The target was a PAS domain-containing protein from Sordariomycetes.

Target sequence: MNPWEESALQVITMDPKDTVHDGIIYPGLYAPSGFDMMSILIRVMARPNPGIELGPIDASCALVMCDLYQEDCPIIYISDPFTELTGYSHSEVIGLNCRFLQAPGGRVGKQSARKHVNKDTLKKMKRAVERNEELAVEVVNFKKNGARFVNVLTMIPVYWDSQTPRYSVGFLAEKTW

Starting minibinder sequence: SIALEAFYVAQDVINEARRQGEVFSYEIIDELIRRVKDFIAKGLTDLTAFRQSLEDYLKEAFA

This is the structural model for those sequences.
Amino acid sequence: MNPWEESALQVITMDPKDTVHDGIIYPGLYAPSGFDMMSILIRVMARPNPGIELGPIDASCALVMCDLYQEDCPIIYISDPFTELTGYSHSEVIGLNCRFLQAPGGRVGKQSARKHVNKDTLKKMKRAVERNEELAVEVVNFKKNGARFVNVLTMIPVYWDSQTPRYSVGFLAEKTW
Amino acid sequence: SIALEAFYVAQDVINEARRQGEVFSYEIIDELIRRVKDFIAKGLTDLTAFRQSLEDYLKEAFA
């Protein structure tokens, strides 16, 4: 059995709430939406002027991609490891700003006080996005079940099809040290 | 898995080109993505030939 046939079978058997997965024939390789893990990872690998060394990256990475050209930079893609890490499904997070991870229960508005997160860290993240800069930070996040964890977050601007970065890709890892 | 190894081959090839000072156009990136996906979709297993094919493509593309 070819590796892509196993990926397609896995998608068929997944929870219907996770319906954002790639297409019918190659759900892990090709997406009707045009956003898939392979395309995202290769664009990150081949980015100009990388400032942060990522090491080997693959489909095991917990990642999120946000569209900087839309109001409030909504999430447009998450990887399966993102769901495994955070407990949030595709249907629960697509369209939200990533700040939702910064409070228990995911109720964080654009102007809300984010009392669980260091203010200087939030300023660094906002500045990095505004300046199209790479950033590695540790930020307190909360899983769907309410569990607090320190997210070792790496933010990478991505130039999908233009001279300016349209997307921001965040790689997430739970700090265990 | 062979799909994972194909990713690592692509990473190695991309990183070497970047160490040589090359900058990837969107057309080159799109072709790299197509080639990796094609290798996996066709169930190919010859990673050495795959690596050589990517290297040959980039050599011509950056010429």
């Amino acid at each position: 059995m070819n590796p892509w046939e196993e990926s397609a079978l896995q998608v068929i058997t997944m929870d219907p709430k996770d319906t954002v997965h790639d297409g019918i024939i190659y759900p892990g390789l090709y997406a009707p939406s045009g956003f898939d893990m392979m395309s995202i990872l290769i664009r990150v690998m081949a980015r100009p002027n990388p400032g942060i060394e990522l090491g080997p990256i693959d489909a095991s990475c917990a990642l999120v991609m946000c569209d900087l050209y839309q109001e409030d930079c909504p999430i447009i893609y998450i990887s399966d490891p993102f769901t495994e890490l955070t407990g949030y499904s595709h249907s629960e997070v697509i369209g939200l700003n990533c700040r939702f991870l910064q409070a228990p229960g995911g109720r964080v508005g654009k102007q809300s006080a984010r009392k669980h997160v260091n203010k200087d860290t939030l300023k660094k993240m906002k500045r990095a996005v505004e300046r199209n800069e790479e950033l590695a930070v540790e930020v307190v996040n909360f899983k769907k079940n309410g569990a607090r964890f320190v997210n070792v977050l790496t933010m990478i601007p991505v130039y999908w099809d233009s001279q300016t970065p349209r997307y921001s890709v965040g790689f997430l890892a739970e700090k265990t040290w | 898995s062979i799909a994972l190894e194909a990713f690592y081959v692509a990473q190695d090839v991309i990183n070497e080109a970047r160490r040589q000072g090359e900058v990837f156009s969107y057309e080159i990136i799109d072709e790299l993505i197509r080639r990796v996906k094609d290798f996996i979709a066709k169930g190919l297993t010859d990673l050495t030939a795959f690596r050589q094919s990517l290297e040959d493509y980039l050599k011509e593309a950056f010429a």

All structures and binding outcomes described here were predicted by computer, not measured.

## Variant 1: F7R

F7R, in the binder's first helix, was predicted to be strongly deleterious, so the starting design remained the template. Phe7 had packed against target Met38, Leu41, Ile42 and Asp58, whereas arginine reached only Met38. The binder shifted, and its Tyr26 lost a hydrogen bond to the backbone of target Ser162. This largely hydrophobic patch probably accommodated a charge poorly.

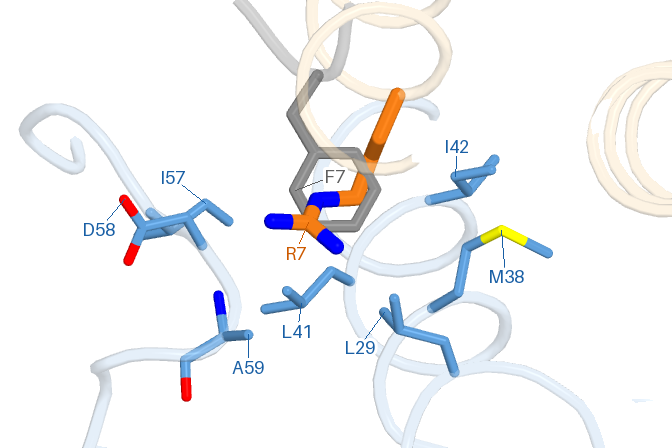
F7R, with the old side chain in gray, the new one in orange, and target residues including Met38, Leu41, Ile42 and Asp58 in blue. Dashes in these pictures mark polar contacts in a single prediction; only those that persist from model to model count as bonds in the text.

## Variant 2: F7L

The predicted effect of F7L was positive, and this variant became the template. Leucine retained target Met38 and Asp58 but gave up Leu41 and Ile42, so added packing did not explain the gain. A smaller hydrophobic side chain may have let the helix settle more favorably, since binder Arg18 also ceased to lie close to the like charge of target Arg47.

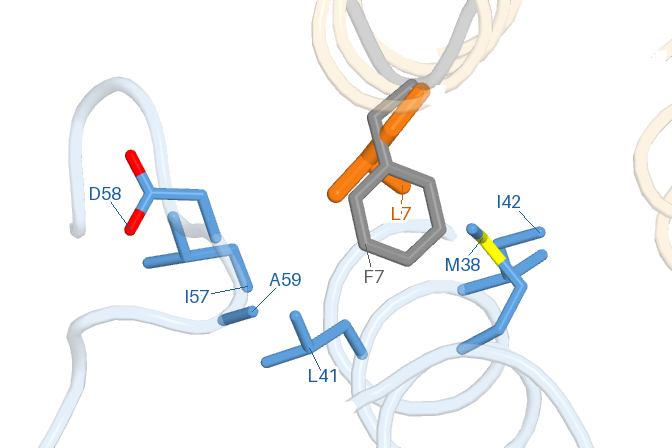
F7L beside target Met38, Leu41, Ile42 and Asp58.

## Variant 3: F24W and Y26N

Together, F24W and Y26N were predicted to be deleterious and were not kept. In the binder's loop, Phe24 had rested on target Ala46, which tryptophan only grazed. In the second helix, Tyr26 had packed against target Tyr159, Asp161 and Ser162 and hydrogen-bonded to the Ser162 backbone, whereas asparagine made only marginal contacts. Either loss could have been responsible.

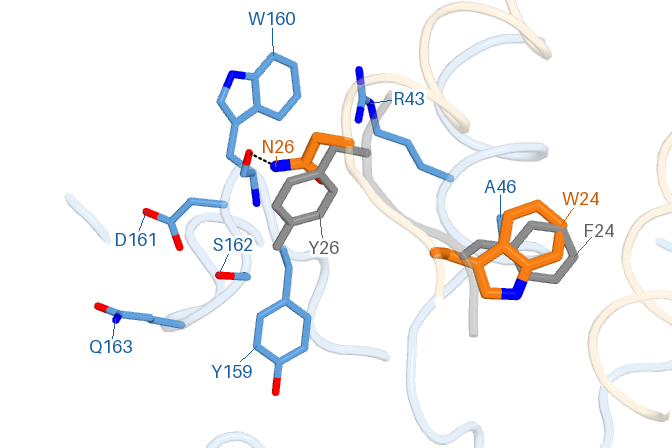
F24W and Y26N with target Arg43, Ala46 and Tyr159 through Gln163.

## Variant 4: L7F and Y8N

Combining L7F with Y8N had a negative predicted effect, leaving the template unchanged. The restored phenylalanine added packing against target Leu41, Ile42 and Met45, but binder Arg18 again approached the charge of target Arg47. Asparagine lost the hydrogen bond and packing that Tyr8 had made with target Asp58. The result agreed with the earlier preference for Leu7, although Y8N may also have contributed.

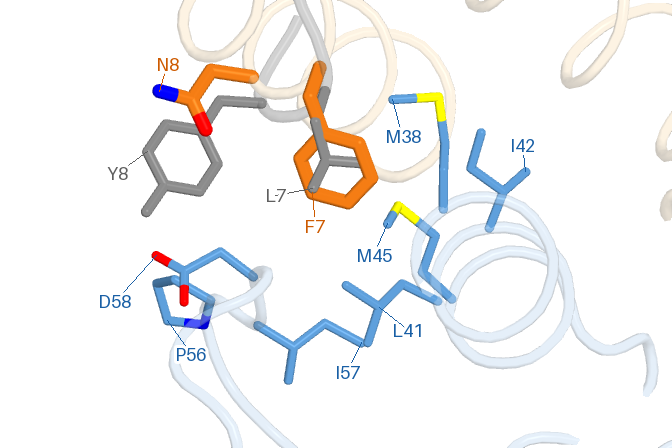
L7F and Y8N near target Met38, Leu41, Ile42, Met45 and Asp58.

## Variant 5: A3M

A3M was predicted to be neutral and was not carried forward. Ala3, early in the binder's first helix, had no consistent target contact. Methionine reached target Met38, while binder Lys37 lost its packing against target Tyr30. Extra hydrophobic contact at this edge of the interface appeared to offer no net advantage.

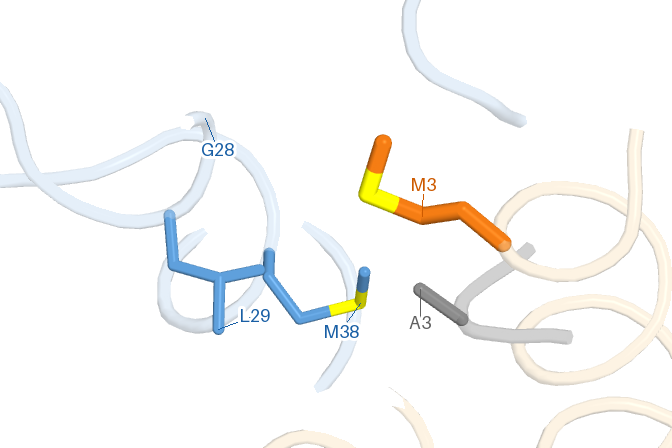
A3M with target Gly28, Leu29 and Met38.

## Variant 6: A3V

A3V also left predicted binding about the same, and the template kept alanine. Valine packed against target Tyr26. Elsewhere, binder Lys37 gained a hydrogen bond to the backbone of target Leu29, and the binder's own Tyr26 lost contact with target Tyr159. Position 3 thus seemed tolerant of different nonpolar side chains.

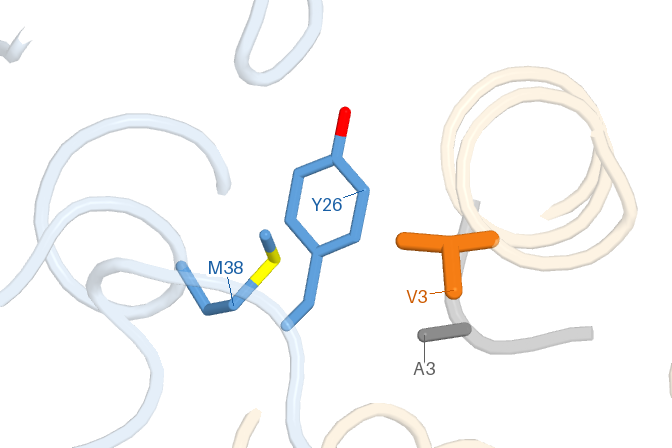
A3V near target Tyr26 and Met38.

## Variant 7: I33K

For I33K, the predicted effect was strongly negative, and the edit was dropped. Ile33, in the binder's second helix, had packed against target Ser39, Ile42 and Arg43. With lysine, the binder could not be placed reliably on the target. Burying a positive charge against Ile42 and beside Arg43 was a plausible cause.

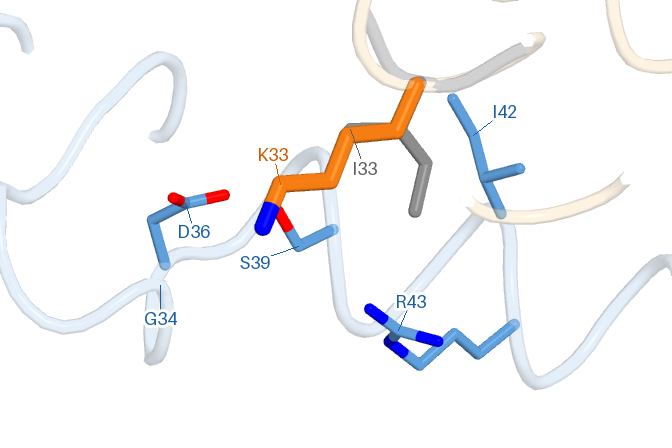
I33K, laid onto the template's pose, with target Ser39, Ile42 and Arg43.

## Variant 8: I14E and D30N

The pair I14E and D30N was predicted to be strongly deleterious and was discarded. In the template, binder Ile14 lay against target Met45 and Ala46, and binder Asp30 formed a salt bridge with target Arg43. The variant yielded no dependable bound arrangement. Glutamate brought charge to a nonpolar contact, and asparagine removed the charge needed for the bridge, but their effects could not be separated.

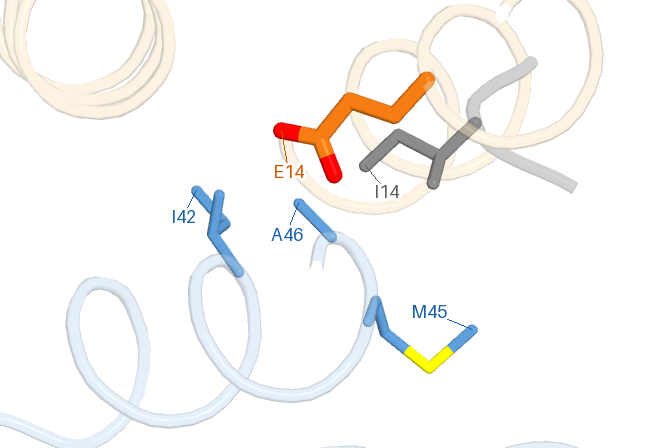
I14E with target Ile42, Met45 and Ala46.

## Variant 9: I14F

I14F had a large negative predicted effect, so isoleucine was retained. The contacts of this first-helix position moved from target Met45 and Ala46 to Ile42 and Met45. Because both side chains are hydrophobic, the penalty suggested a requirement for shape, with the rigid ring perhaps too bulky for the space against the target helix.

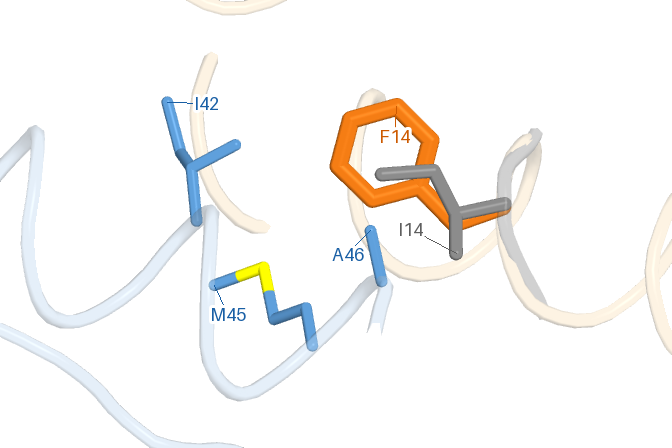
I14F against target Ile42, Met45 and Ala46.

## Variant 10: Y8N and Y26Q

Y8N with Y26Q was predicted to be neutral, and neither edit was adopted. The tyrosines' hydrogen bonds and packing, at target Asp58 and around target Ser162 respectively, disappeared. Asn8 only brushed target Pro56 through Asp58, as Gln26 did target Arg43. The binder moved, and its Gln11 gained packing against target Pro56. Either the tyrosines contributed little or the repositioning compensated for their loss.

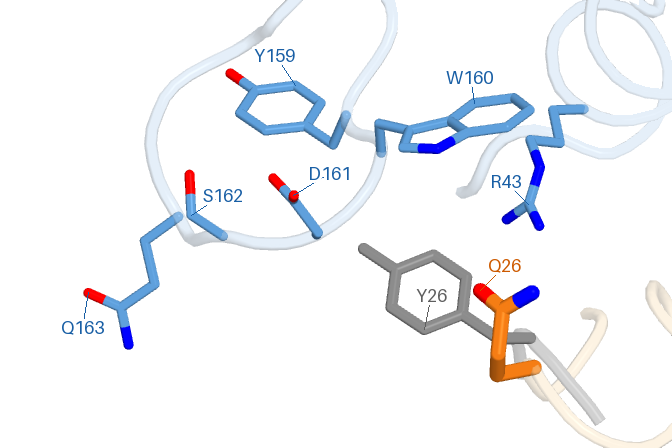
Y26Q near target Arg43 and Tyr159 through Gln163.

## Variant 11: K37H

K37H was predicted to be strongly deleterious and did not enter the template. Lys37, in the binder's second helix, had formed a salt bridge with target Asp36, hydrogen-bonded to Ser39 and packed against Tyr30 and Met38. Histidine touched target Pro27 and Met38 and hydrogen-bonded to Asp36. Being shorter and mostly uncharged, it probably could not replace the combined salt bridge and Ser39 bond.

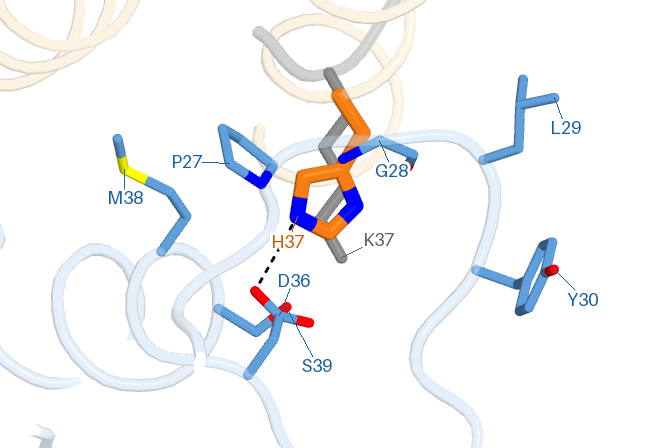
K37H among target Pro27, Tyr30, Asp36, Met38 and Ser39.

## Variant 12: A41S

The predicted effect of A41S was negligible, and the template stood. Ala41, in the binder's second helix, had no persistent target contact in the template, and serine only skimmed target Gly23, Leu29 and Tyr30. Binder Gln11 gained packing against target Pro56, but the new hydroxyl apparently found no useful partner.

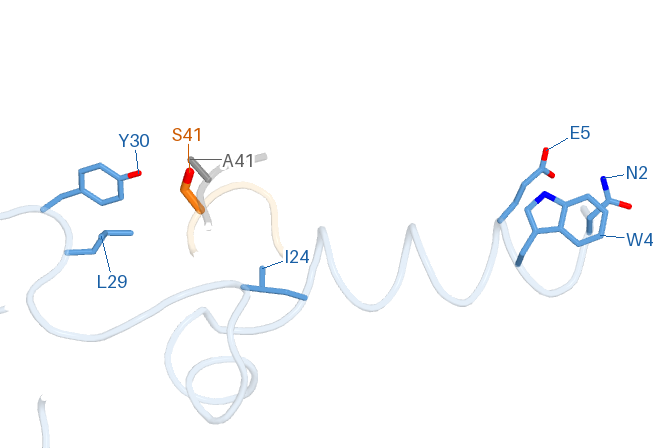
A41S near target Ile24, Leu29 and Tyr30.

## Variant 13: K37Q

K37Q had a negative predicted effect and was set aside. Glutamine packed only against target Pro27, losing lysine's interactions with Tyr30, Asp36, Met38 and Ser39. The binder shifted, and its Ile40 left target Leu29. As with histidine, the result suggested that a neutral polar group was an inadequate substitute for a positive charge opposite target Asp36.

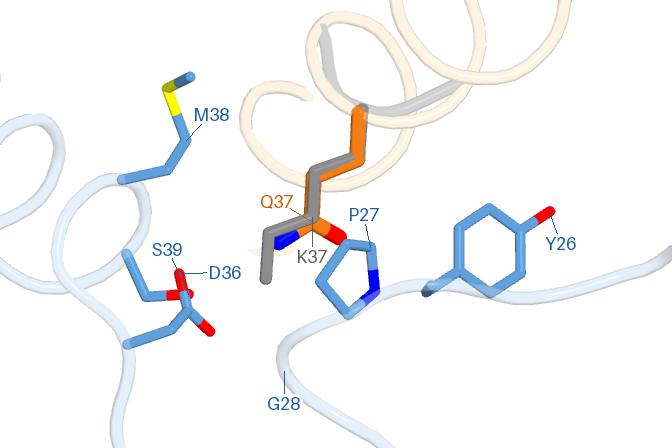
K37Q, with the template laid onto the variant's pose, near target Pro27, Asp36, Met38 and Ser39.

## Variant 14: R18Q

R18Q was predicted to be beneficial and joined F7L in the template. Arg18, in the binder's first helix, had hydrogen-bonded to the backbone of target Met45 and Arg47 and packed against Pro50. Glutamine preserved the hydrogen bonds without the Pro50 contact. Its amide probably satisfied the same backbone while avoiding a positive charge in the neighborhood of target Arg47.

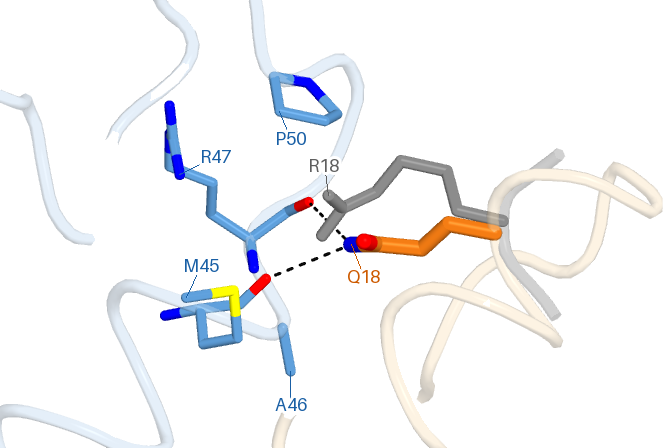
R18Q beside target Met45, Ala46, Arg47 and Pro50.

## Variant 15: K37R

The prediction for K37R was negative, and lysine stayed. Arginine kept the salt bridge to target Asp36, the hydrogen bond to Ser39 and the packing against Met38, but not lysine's contact with Leu29 in this template. Binder Leu7 exchanged target Met38 for Ile42, while binder Tyr8 and Tyr26 lost target Pro56 and Trp160, respectively. Charge alone seemed insufficient, and the larger guanidinium group may have disturbed the fit elsewhere.

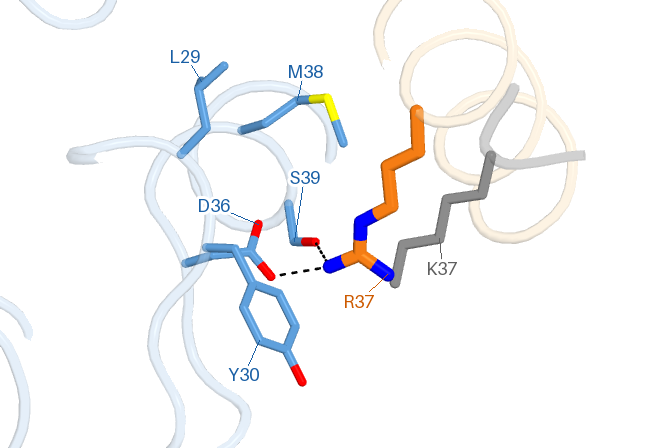
K37R with target Leu29, Asp36, Met38 and Ser39.

## Variant 16: I29T and V36L

I29T and V36L, both in the second helix, were jointly predicted to be beneficial and entered the template. Thr29 kept isoleucine's contacts with target Arg43 and Ala46 and added Ile42, while Leu36 covered target Met38 and Ile42 as valine had. Binder Leu7 and Ile14 also gained target Ile42, and binder Asn15 reached target Met45. Both binder helices may have seated more closely, although neither edit could be credited alone.

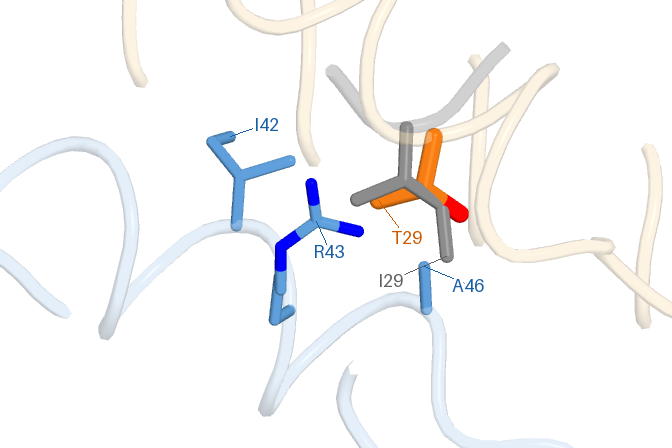
I29T against target Ile42, Arg43 and Ala46.

## Variant 17: Q11I

Q11I was predicted to be strongly deleterious and was not retained. Binder Gln11 had packed against target Met45 and Ile57 and hydrogen-bonded to the Ile57 backbone. Isoleucine, whose side chain cannot form that bond, kept only Met45. The binder shifted, separating its Leu4 and Leu7 from target Asp58 and its Tyr8 from target Pro56. Glutamine therefore seemed to anchor the first helix to this target loop.

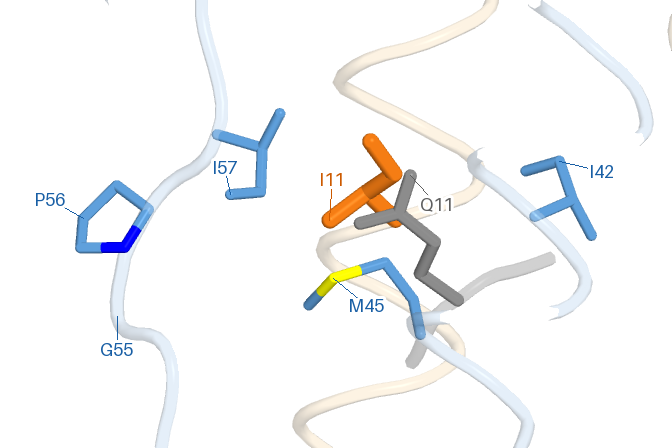
Q11I near target Met45, Pro56 and Ile57.

## Variant 18: I33W

With I33W, the predicted effect was strongly negative, and the template was unchanged. Tryptophan kept target Ser39 and Ile42 but traded Arg43 for Met38. Although binder Gln18 gained target Pro50, binder Ile14 and Asn15 lost target Ile42 and Met45, respectively, and the backbone of binder Tyr26 lost its hydrogen bond to target Arg43. The large indole probably crowded the center of the interface.

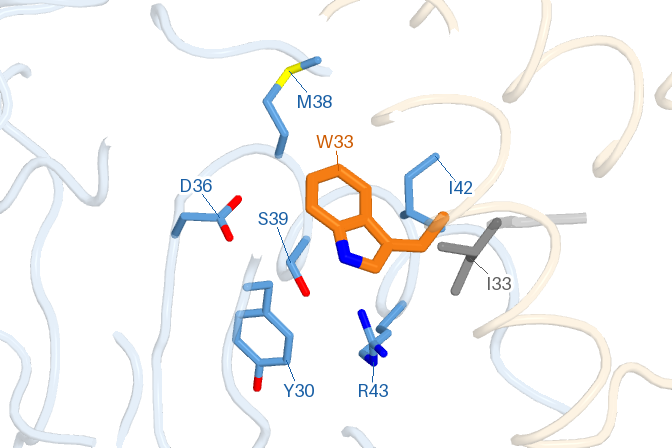
I33W among target Met38, Ser39, Ile42 and Arg43.

## Best design and target preferences

Variant 16, carrying F7L, R18Q, I29T and V36L, was the best overall. Its interface was modelled with confidence, and its predicted binding was far better than that of the starting design.

Final sequence: SIALEALYVAQDVINEAQRQGEVFSYEITDELIRRLKDFIAKGLTDLTAFRQSLEDYLKEAFA

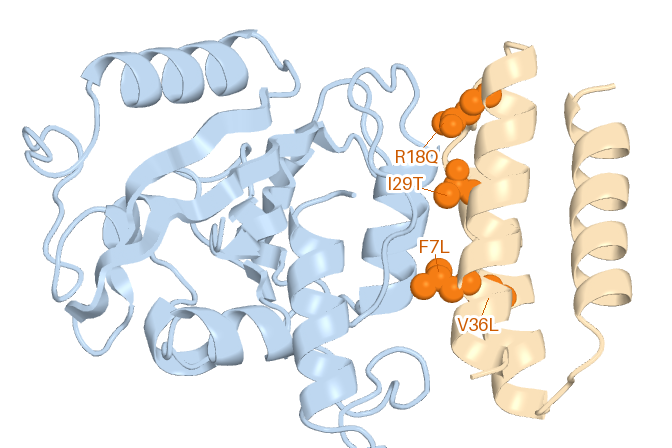
The final complex, with the target in pale blue, the binder in pale orange, and side chains that differ from the start as orange spheres.

The predictions favored a binder that covered the target helix from Met38 to Ala46 with medium-sized, mostly aliphatic side chains. Binder Leu7, Ile14 and Ile33, with the jointly introduced Thr29 and Leu36, converged on target Ile42. Aromatic residues fared worse at binder positions 7, 14 and 33, as did every variant placing a charge there, although I14E was tested only alongside D30N.

Around this core, the predictions favored specific polar groups on the binder: Gln11 for the backbone of target Ile57, neutral Gln18 for the backbone of target Met45 and Arg47, and Lys37 for target Asp36 and Ser39. They argued against isoleucine at position 11 and against histidine, glutamine or even arginine at position 37. Binder Asp30 paired with target Arg43 and binder Phe24 rested on target Ala46, but neither was tested alone. The edits at binder positions 3 and 41, and the joint replacement of Tyr8 and Tyr26, made little difference. Overall, predicted binding appeared to depend more on a closely fitting core and well-placed polar anchors than on added bulk or peripheral contact.